# Fitting a minibinder to DNA polymerase III subunit chi

A tryptophan projecting from a helix was the landmark of this site on an alphaproteobacterial DNA polymerase III subunit chi. Beside it ran a long loop bearing a phenylalanine, prolines and several asparagines. All structures and binding outcomes here were computed, and none has been measured.

Target: MVEFNFYDLGSKPLEKFLSQLLEKILVLKKRAVVIVEDQDQLKYLNQQLWTISTNSFIPHGSKVNGDPKNQPIWLTNIFENPNNSSYLISINVLINEGSKNFEKCFFIFSKRNTLMLKRAKLQKEKCLIEKIKHNFYHQNENGKWITAKDI

Starting 91-residue minibinder: QMPIAVEIKKSFKKNMQELQGIDLNSEKAKKKMKRIGTKLLPYFKEVGKEIGDKEIDDLLDELEKELNGEINVGKIIMVLAEIFRAIRENQ

The predicted pose of the binder on its target:
């Protein structure tokens, strides 16, 4: 049964959050596919993920690199799962179909961005209609991720 | 220990960035990865001796096996990343 987790970044940088999330997923020995909005964001994140963590590394690849079976983290701007991931991470991209094939889905957005907030609400509505378990997270004043009642 | 880890981390990041636009099944990527791993293996063996951790020893054995066989770039990158993590957790 899939679980959908919504993360409101607020003003925090996406790259740092994503790196920390992916590191935790790798420690769990899980595989992830990261769905981004367009090719520019894909290229940007591809580069940033090698350098953002000072103390660890996030093995990842995309279509240019190939060999998805040996990529624990796969970056893509289309909906696909070529590295046989159990975790899906959406960077503010609506997931219309196929989320139930994953163990966990993460929807990353910022309330500060009107378009992102709209997409997050649409994704929540899909979870309600399809009776998908979902949770909401934001950071408190100390920077810790805590649960919230809603988006 | 810290100064050595910093320089090695920087070099690894630079090498991984150089691979990001490359087909990992290509002979170019395989040759580059074999060179990177071959240089890092003796360094990590020295660090592993100082720590004395079984997970690190097992990872080093795996790295050596991968470097002496047919080169799988993605697999070697995963093993190297795990070695970096395991060393950090023991310090």
């Amino acid at each position: 049964m899939v679980e959908f987790n919504f993360y409101d970044l607020g003003s925090k940088p996406l790259e740092k959050f994503l790196s920390q999330l992916l590191e935790k997923i790798l420690v769990l020995k899980k595989r992830a596919v990261v769905i981004v909005e367009d090719q520019d964001q894909l290229k940007y994140l591809n580069q940033q993920l090698w350098t953002i963590s000072t103390n660890s590394f996030i093995p990842h690849g995309s279509k240019v690199n190939g060999d998805p079976k040996n990529q624990p983290i796969w970056l893509t701007n289309i909906f696909e799962n070529p590295n046989n991931s159990s975790y899906l991470i959406s960077i503010n991209v609506l997931i219309n179909e196929g989320s139930k094939n994953f163990e966990k889905c993460f929807f990353i957005f910022s309330k500060r961005n009107t378009l992102m907030l709209k997409r997050a609400k649409l994704q929540k509505e899909k979870c309600l209609i399809e009776k998908i378990k979902h949770n909401f997270y934001h950071q408190n004043e100390n920077g810790k991720w805590i649960t919230a009642k809603d988006i | 220990q810290m100064p050595i880890a910093v320089e090695i981390k920087k070099s690894f990041k630079k090498n991984m960035q150089e691979l990001q636009g490359i087909d990992l099944n290509s002979e170019k990527a395989k040759k580059k990865m074999k060179r990177i791993g071959t240089k890092l293996l003796p360094y990590f063996k020295e660090v592993g001796k100082e720590i004395g951790d079984k997970e690190i020893d097992d990872l080093l054995d795996e790295l050596e096996k991968e470097l002496n066989g047919e080169i799988n770039v993605g697999k070697i990158i995963m093993v190297l990343a795990e070695i970096f993590r395991a060393i950090r957790e023991n310090q």

The binder set Met16 (helix 1) and Ile77 (helix 4) against target Trp50, and Phe12 and Phe84 against target Phe57. The loop after helix 1 hydrogen-bonded to target Asn65. Each variant was made from the best design so far, called the template.

## Helix 4 and the loop after helix 1

The sequence containing G74M was predicted to bind more tightly than the start and became the template. Glycine had only grazed target Asn70, whereas methionine lay against Pro59, His60, Asn70 and Gln71. Its flexible, nonpolar side chain probably filled unused space along that target loop.

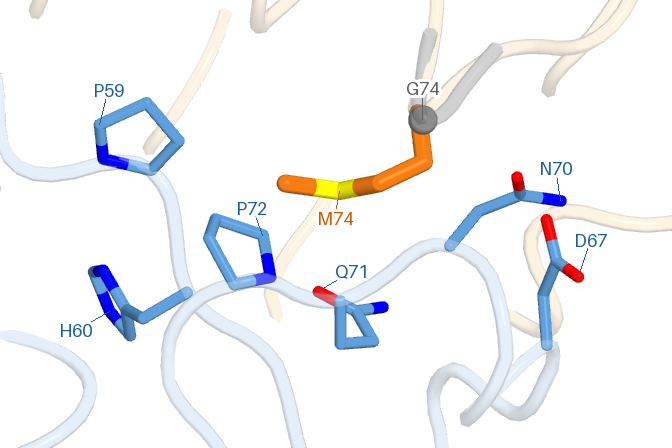
G74M near target Pro59, His60, Asn70 and Gln71, with the old side chain gray, the new one orange and target residues blue. These views use one predicted model apiece and draw its polar contacts as dashes; only those that persist from model to model count as bonds in the text.

Applied together, D23N, L24E, M78I and F84W were predicted to be highly detrimental to binding. Glu24 and Ile78 kept their predecessors' contacts, while Asn23 and Trp84 added hydrogen bonds to the target backbone. However, binder Lys9 and Lys13 came off target Phe57, perhaps displaced by the bulkier tryptophan.

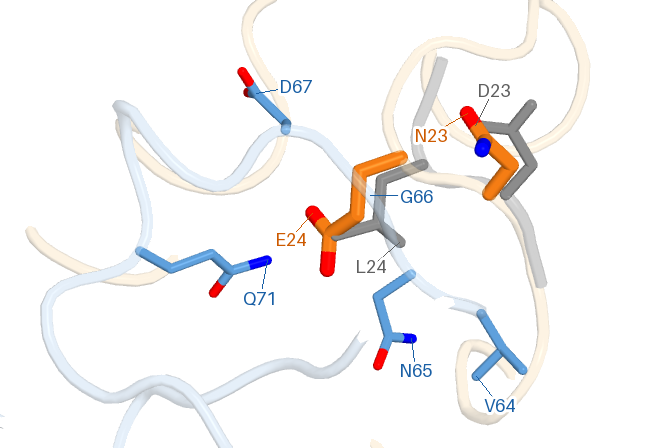
L24E and D23N near target Val64 and Asn65.

## Helix 1 and the adjoining loop

The M16W, D23Y variant was expected to bind far more weakly than the template. Trp16 reached target Phe57 as well as Trp50, and Tyr23 settled on target Asn65 and Gly66. Meanwhile binder Lys9 lost its hold on target Asn55 and Phe57, so the added bulk may have unseated helix 1.

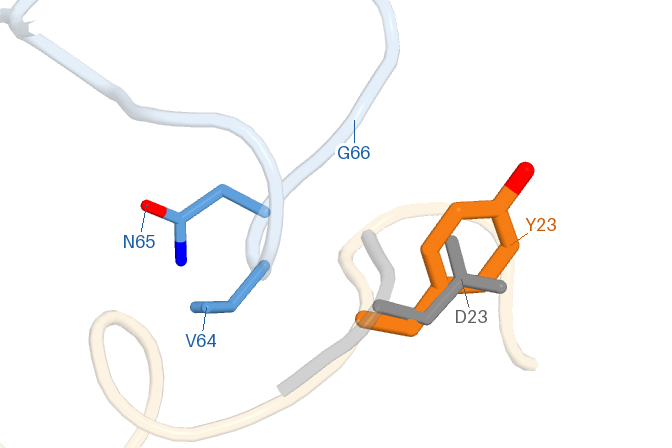
D23Y near target Val64, Asn65 and Gly66.

Next came F12Q, K13E, M16I and R85M, giving a much looser predicted binder. Met85 removed a positive charge near target Lys29, and Ile16 reached target Phe57, but binder positions 12 and 13 both left that ring. Losing this cover, along with Lys13's hydrogen bond to the target Ser53 backbone, plausibly outweighed any relief of repulsion.

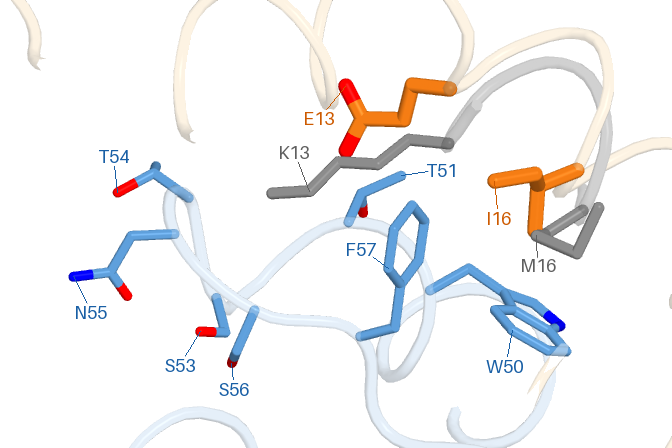
K13E and M16I near target Trp50, Thr51, Ser53 and Phe57.

The sequence containing M16V and Q20P was modelled as binding far more loosely. Val16 still met target Trp50, and Pro20 lay against target Asn46, Gln47 and Trp50, but Gln20's hydrogen bonds to target Gln47 and Asn65 were gone. Valine and especially proline are also poor helix formers, which may have contributed.

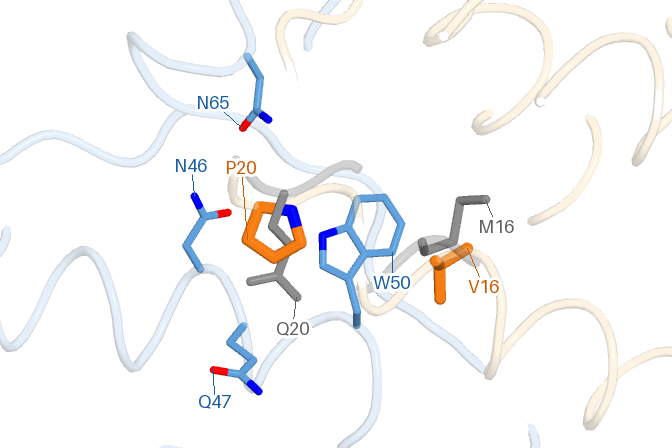
Q20P and M16V near target Asn46, Gln47, Trp50 and Asn65.

Applied alone, D23N was predicted to be about neutral and was not kept. Both residues only brushed target Val64 and Asn65, so the charge apparently mattered little. This edit alone was therefore unlikely to explain the earlier four-edit loss.

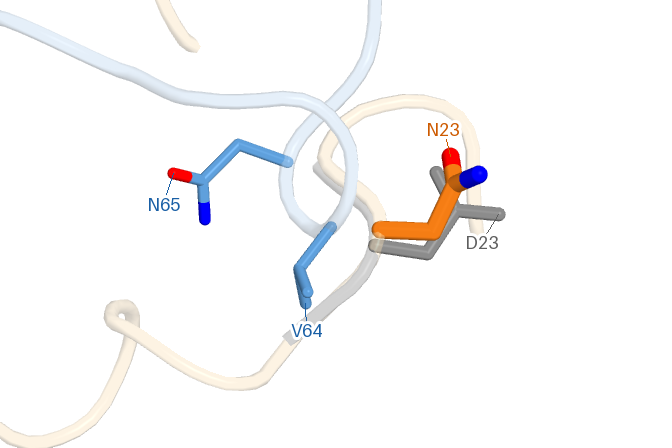
D23N near target Val64 and Asn65.

## Helix 4 around target Pro59

The I77Q variant was expected to bind more weakly than the template. Isoleucine had bridged target Trp50 and Pro59, while glutamine met only Trp50, and binder Met74 slipped off target His60. A polar amide probably suited the space between two nonpolar rings poorly.

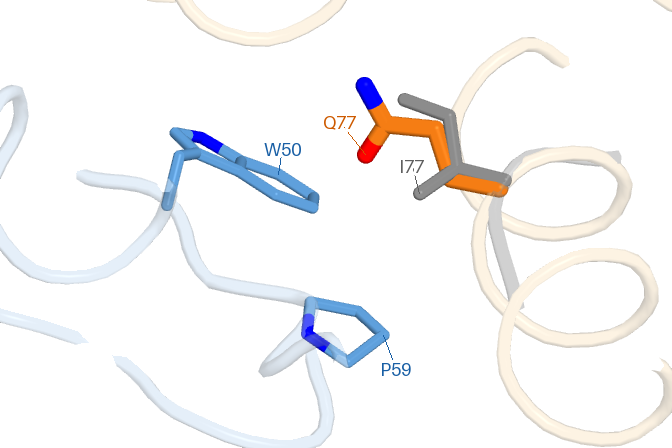
I77Q near target Trp50 and Pro59.

With N72Y and M74D, the result was a far looser predicted binder. It could not be placed reliably on the target, so its contacts were unknown. Asn72 had hydrogen-bonded to target Asp67, and an aspartate in Met74's niche might have been costly to strip of water.

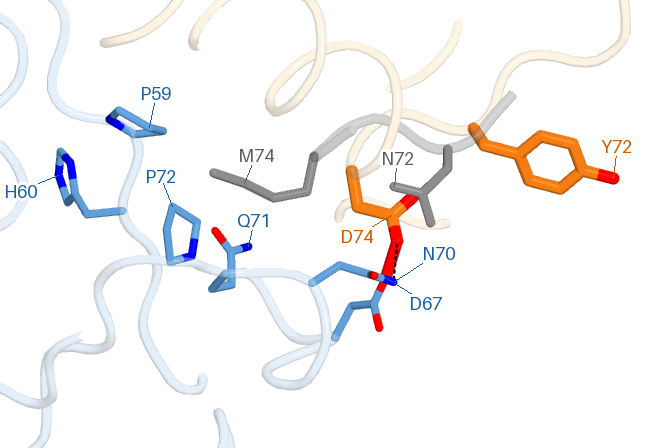
M74D and N72Y near target Pro59, His60, Asp67 and Asn70.

The sequence containing Q17G, E55K, M74K and K75E was also predicted to bind far more loosely, again without a dependable bound structure. In the template, Gln17 had rested on target Gln47 and Thr51, and Lys75 on target Asn70, while Glu55 had no lasting partner. Both charges at position 74 had now accompanied large losses, suggesting a nonpolar preference, though neither was tested alone.

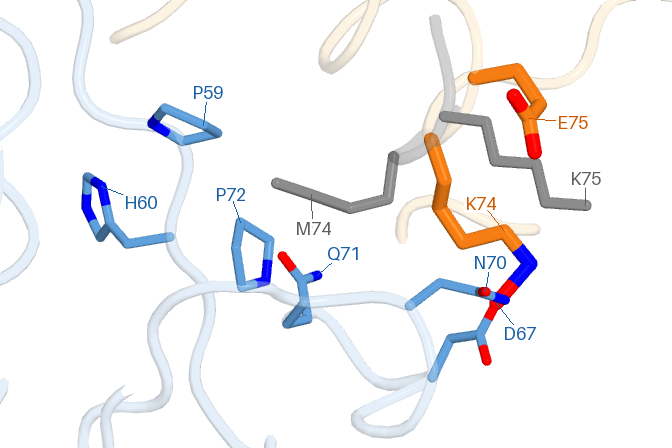
M74K and K75E near target Pro59, His60 and Asn70.

## The loop facing target Asn65

Together, I22L and L24K were predicted to be detrimental. Both positions kept their backbone hydrogen bonds to target Asn65, and Lys24 added one to the target His60 backbone. Elsewhere bonds formed and broke, with binder Leu19 losing its link to target Asn65, so the contacts offered no clear explanation.

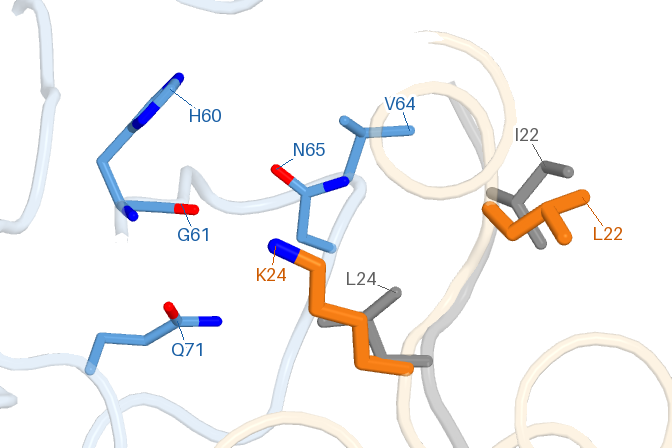
L24K and I22L near target His60 and Asn65.

The Q17F, G21D, I22Q, L24Y variant was expected to bind more strongly and became the template. Where Gln17 had met target Gln47 and Thr51, Phe17 met Gln47 and Trp50. Asp21 stayed peripheral, and Gln22 and Tyr24 preserved the backbone bonds to target Asn65. Extra nonpolar cover on the tryptophan was a plausible benefit, but no edit was isolated.

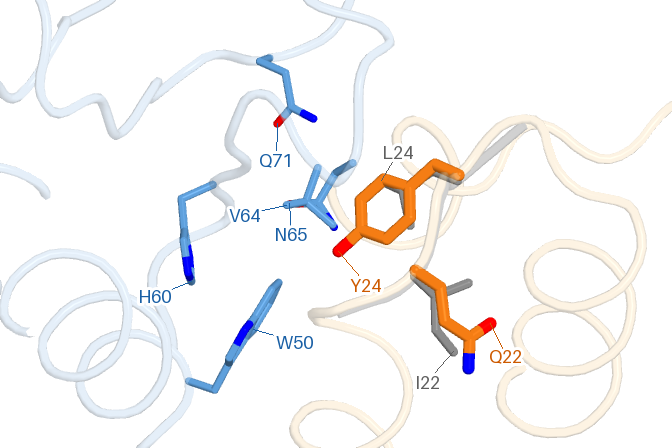
L24Y and I22Q near target His60, Val64 and Asn65.

## Both helices over target Trp50 and Phe57

The next pair, D23Y and R88Q, gave a looser predicted binder than the new template. Tyr23 again lay on target Asn65 and Gly66. Gln88 stayed against target Asn55 but lacked arginine's salt bridge to target Glu23 and hydrogen bond to target Ser56, a likely cost of a shorter, neutral side chain.

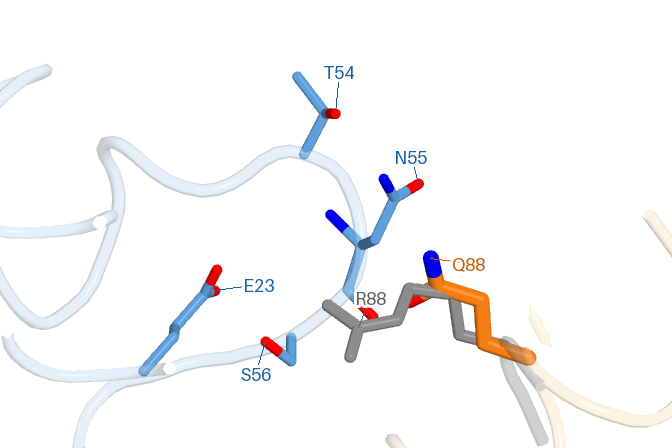
R88Q near target Glu23, Asn55 and Ser56.

The sequence containing M78S bound with essentially unchanged predicted tightness, and the template stayed. Methionine had rested on target Pro59 and Pro72, which serine scarcely reached, so that packing seemed dispensable.

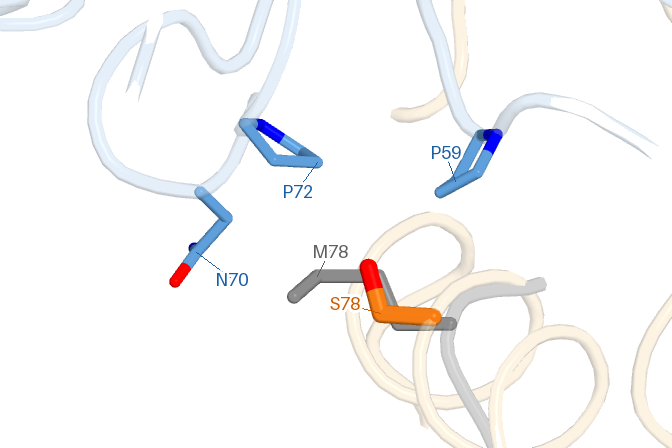
M78S near target Pro59, Asn70 and Pro72.

In combination, F17K, N72L, F84L and R88K were predicted to be severely detrimental. Lys17 left target Gln47 and Trp50, Leu72 lost the hydrogen bond to target Asp67, and Leu84 fell short of target Ile52. Lys88 kept the charge but found no stable partner, hinting that arginine's reach and forked tip mattered.

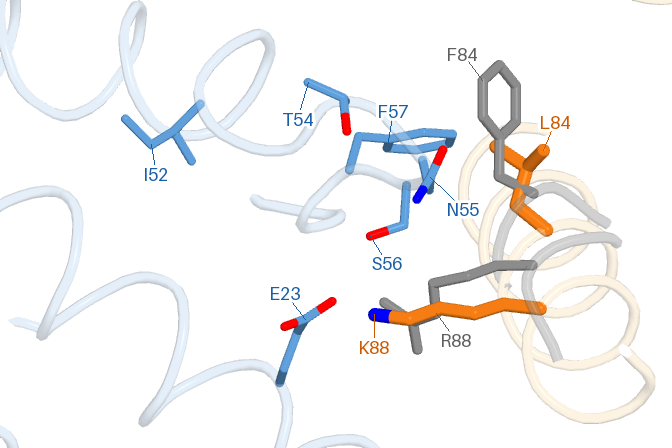
F84L and R88K near target Glu23, Ile52, Ser56 and Phe57.

The I77F variant was expected to bind more weakly than the template. The ring kept target Trp50 and Phe57 but lost Pro59, as glutamine had, and binder Phe17 came away from target Gln47 and Trp50. Shape therefore seemed to matter here as well as hydrophobicity.

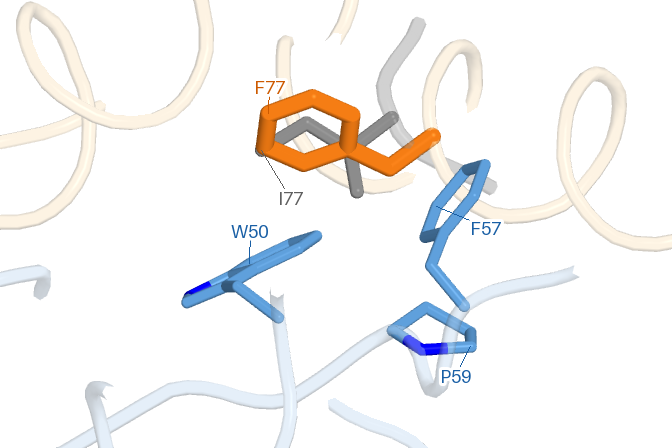
I77F near target Trp50, Phe57 and Pro59.

With F17H, the binder was computed to be about as tight as the template, which was retained. Histidine stayed on target Trp50, touched Thr51 and hydrogen-bonded to the Gln47 backbone. Those additions may have compensated for a smaller, more polar ring.

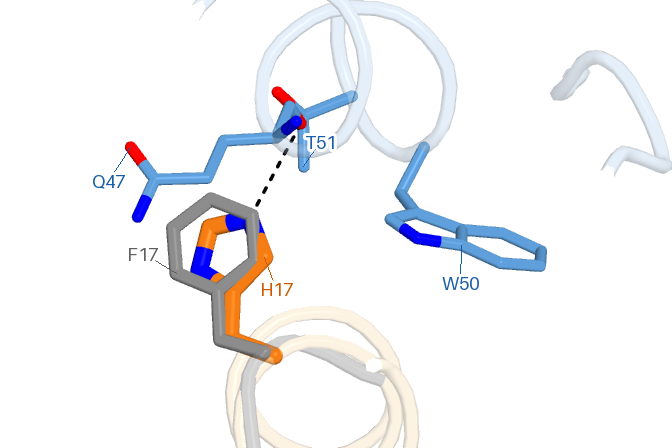
F17H near target Gln47, Trp50 and Thr51.

The sequence containing K9Q, N25I, I77V and F84L was predicted to bind much more loosely. Position 9 traded its hydrogen bond with target Asn55 for one with the Thr54 backbone, and Ile25 reached target Asp67. Val77 lost target Phe57, and Leu84 lost target Ile52 and Ser56. Shrinking both side chains may have left the interface underpacked.

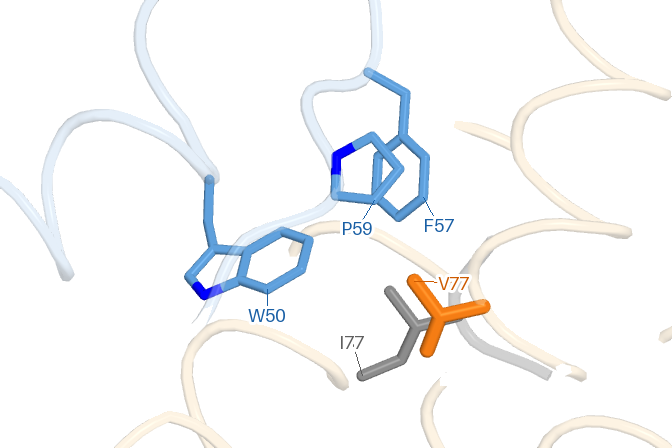
I77V near target Trp50, Phe57 and Pro59.

Applied to the template, F17L and M78V were predicted to be beneficial, and both were kept. Leu17 added target Thr51 to phenylalanine's contacts with Gln47 and Trp50, while Val78 kept target Pro72 and gave up Pro59. Binder Lys13 also regained its bond to the target Ser53 backbone. Leucine may have fitted the target helix more snugly, but the two edits were not separated.

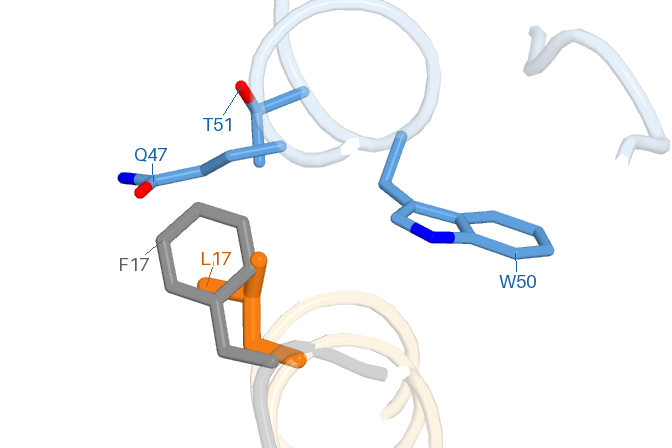
F17L near target Gln47, Trp50 and Thr51.

## The whole interface

That last variant was the best overall, with far stronger predicted binding than the start and a confidently modelled interface. It carried Q17L, G21D, I22Q, L24Y, G74M and M78V.

Final sequence: QMPIAVEIKKSFKKNMLELQDQDYNSEKAKKKMKRIGTKLLPYFKEVGKEIGDKEIDDLLDELEKELNGEINVMKIIVVLAEIFRAIRENQ

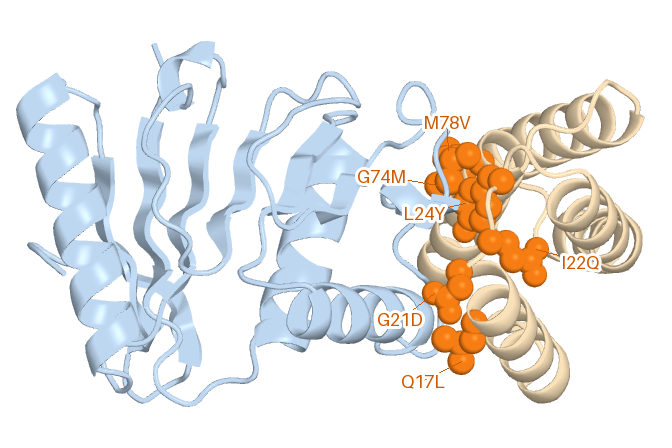
The final complex, with the target pale blue, the binder pale orange and side chains that differ from the start as orange spheres.

The predictions favored well-fitted nonpolar cover over target Trp50, Phe57 and Pro59. The clearest evidence, from single edits, supported methionine at binder position 74 and isoleucine at 77. Position 17 accommodated leucine, phenylalanine or histidine against the tryptophan. Combined edits suggested keeping Phe12, Met16 and Phe84, while positions 23 and 78 each tolerated a substitution.

Around that core, the favored design paired binder Arg88 with target Glu23, binder Asn72 with target Asp67, and the backbone of binder positions 20, 22 and 24 with target Asn65. The predictions argued against a polar or aromatic residue at 77. Less directly, they also disfavored charge at 74, tryptophan at 16 or 84, proline at 20 and a shorter side chain at 88.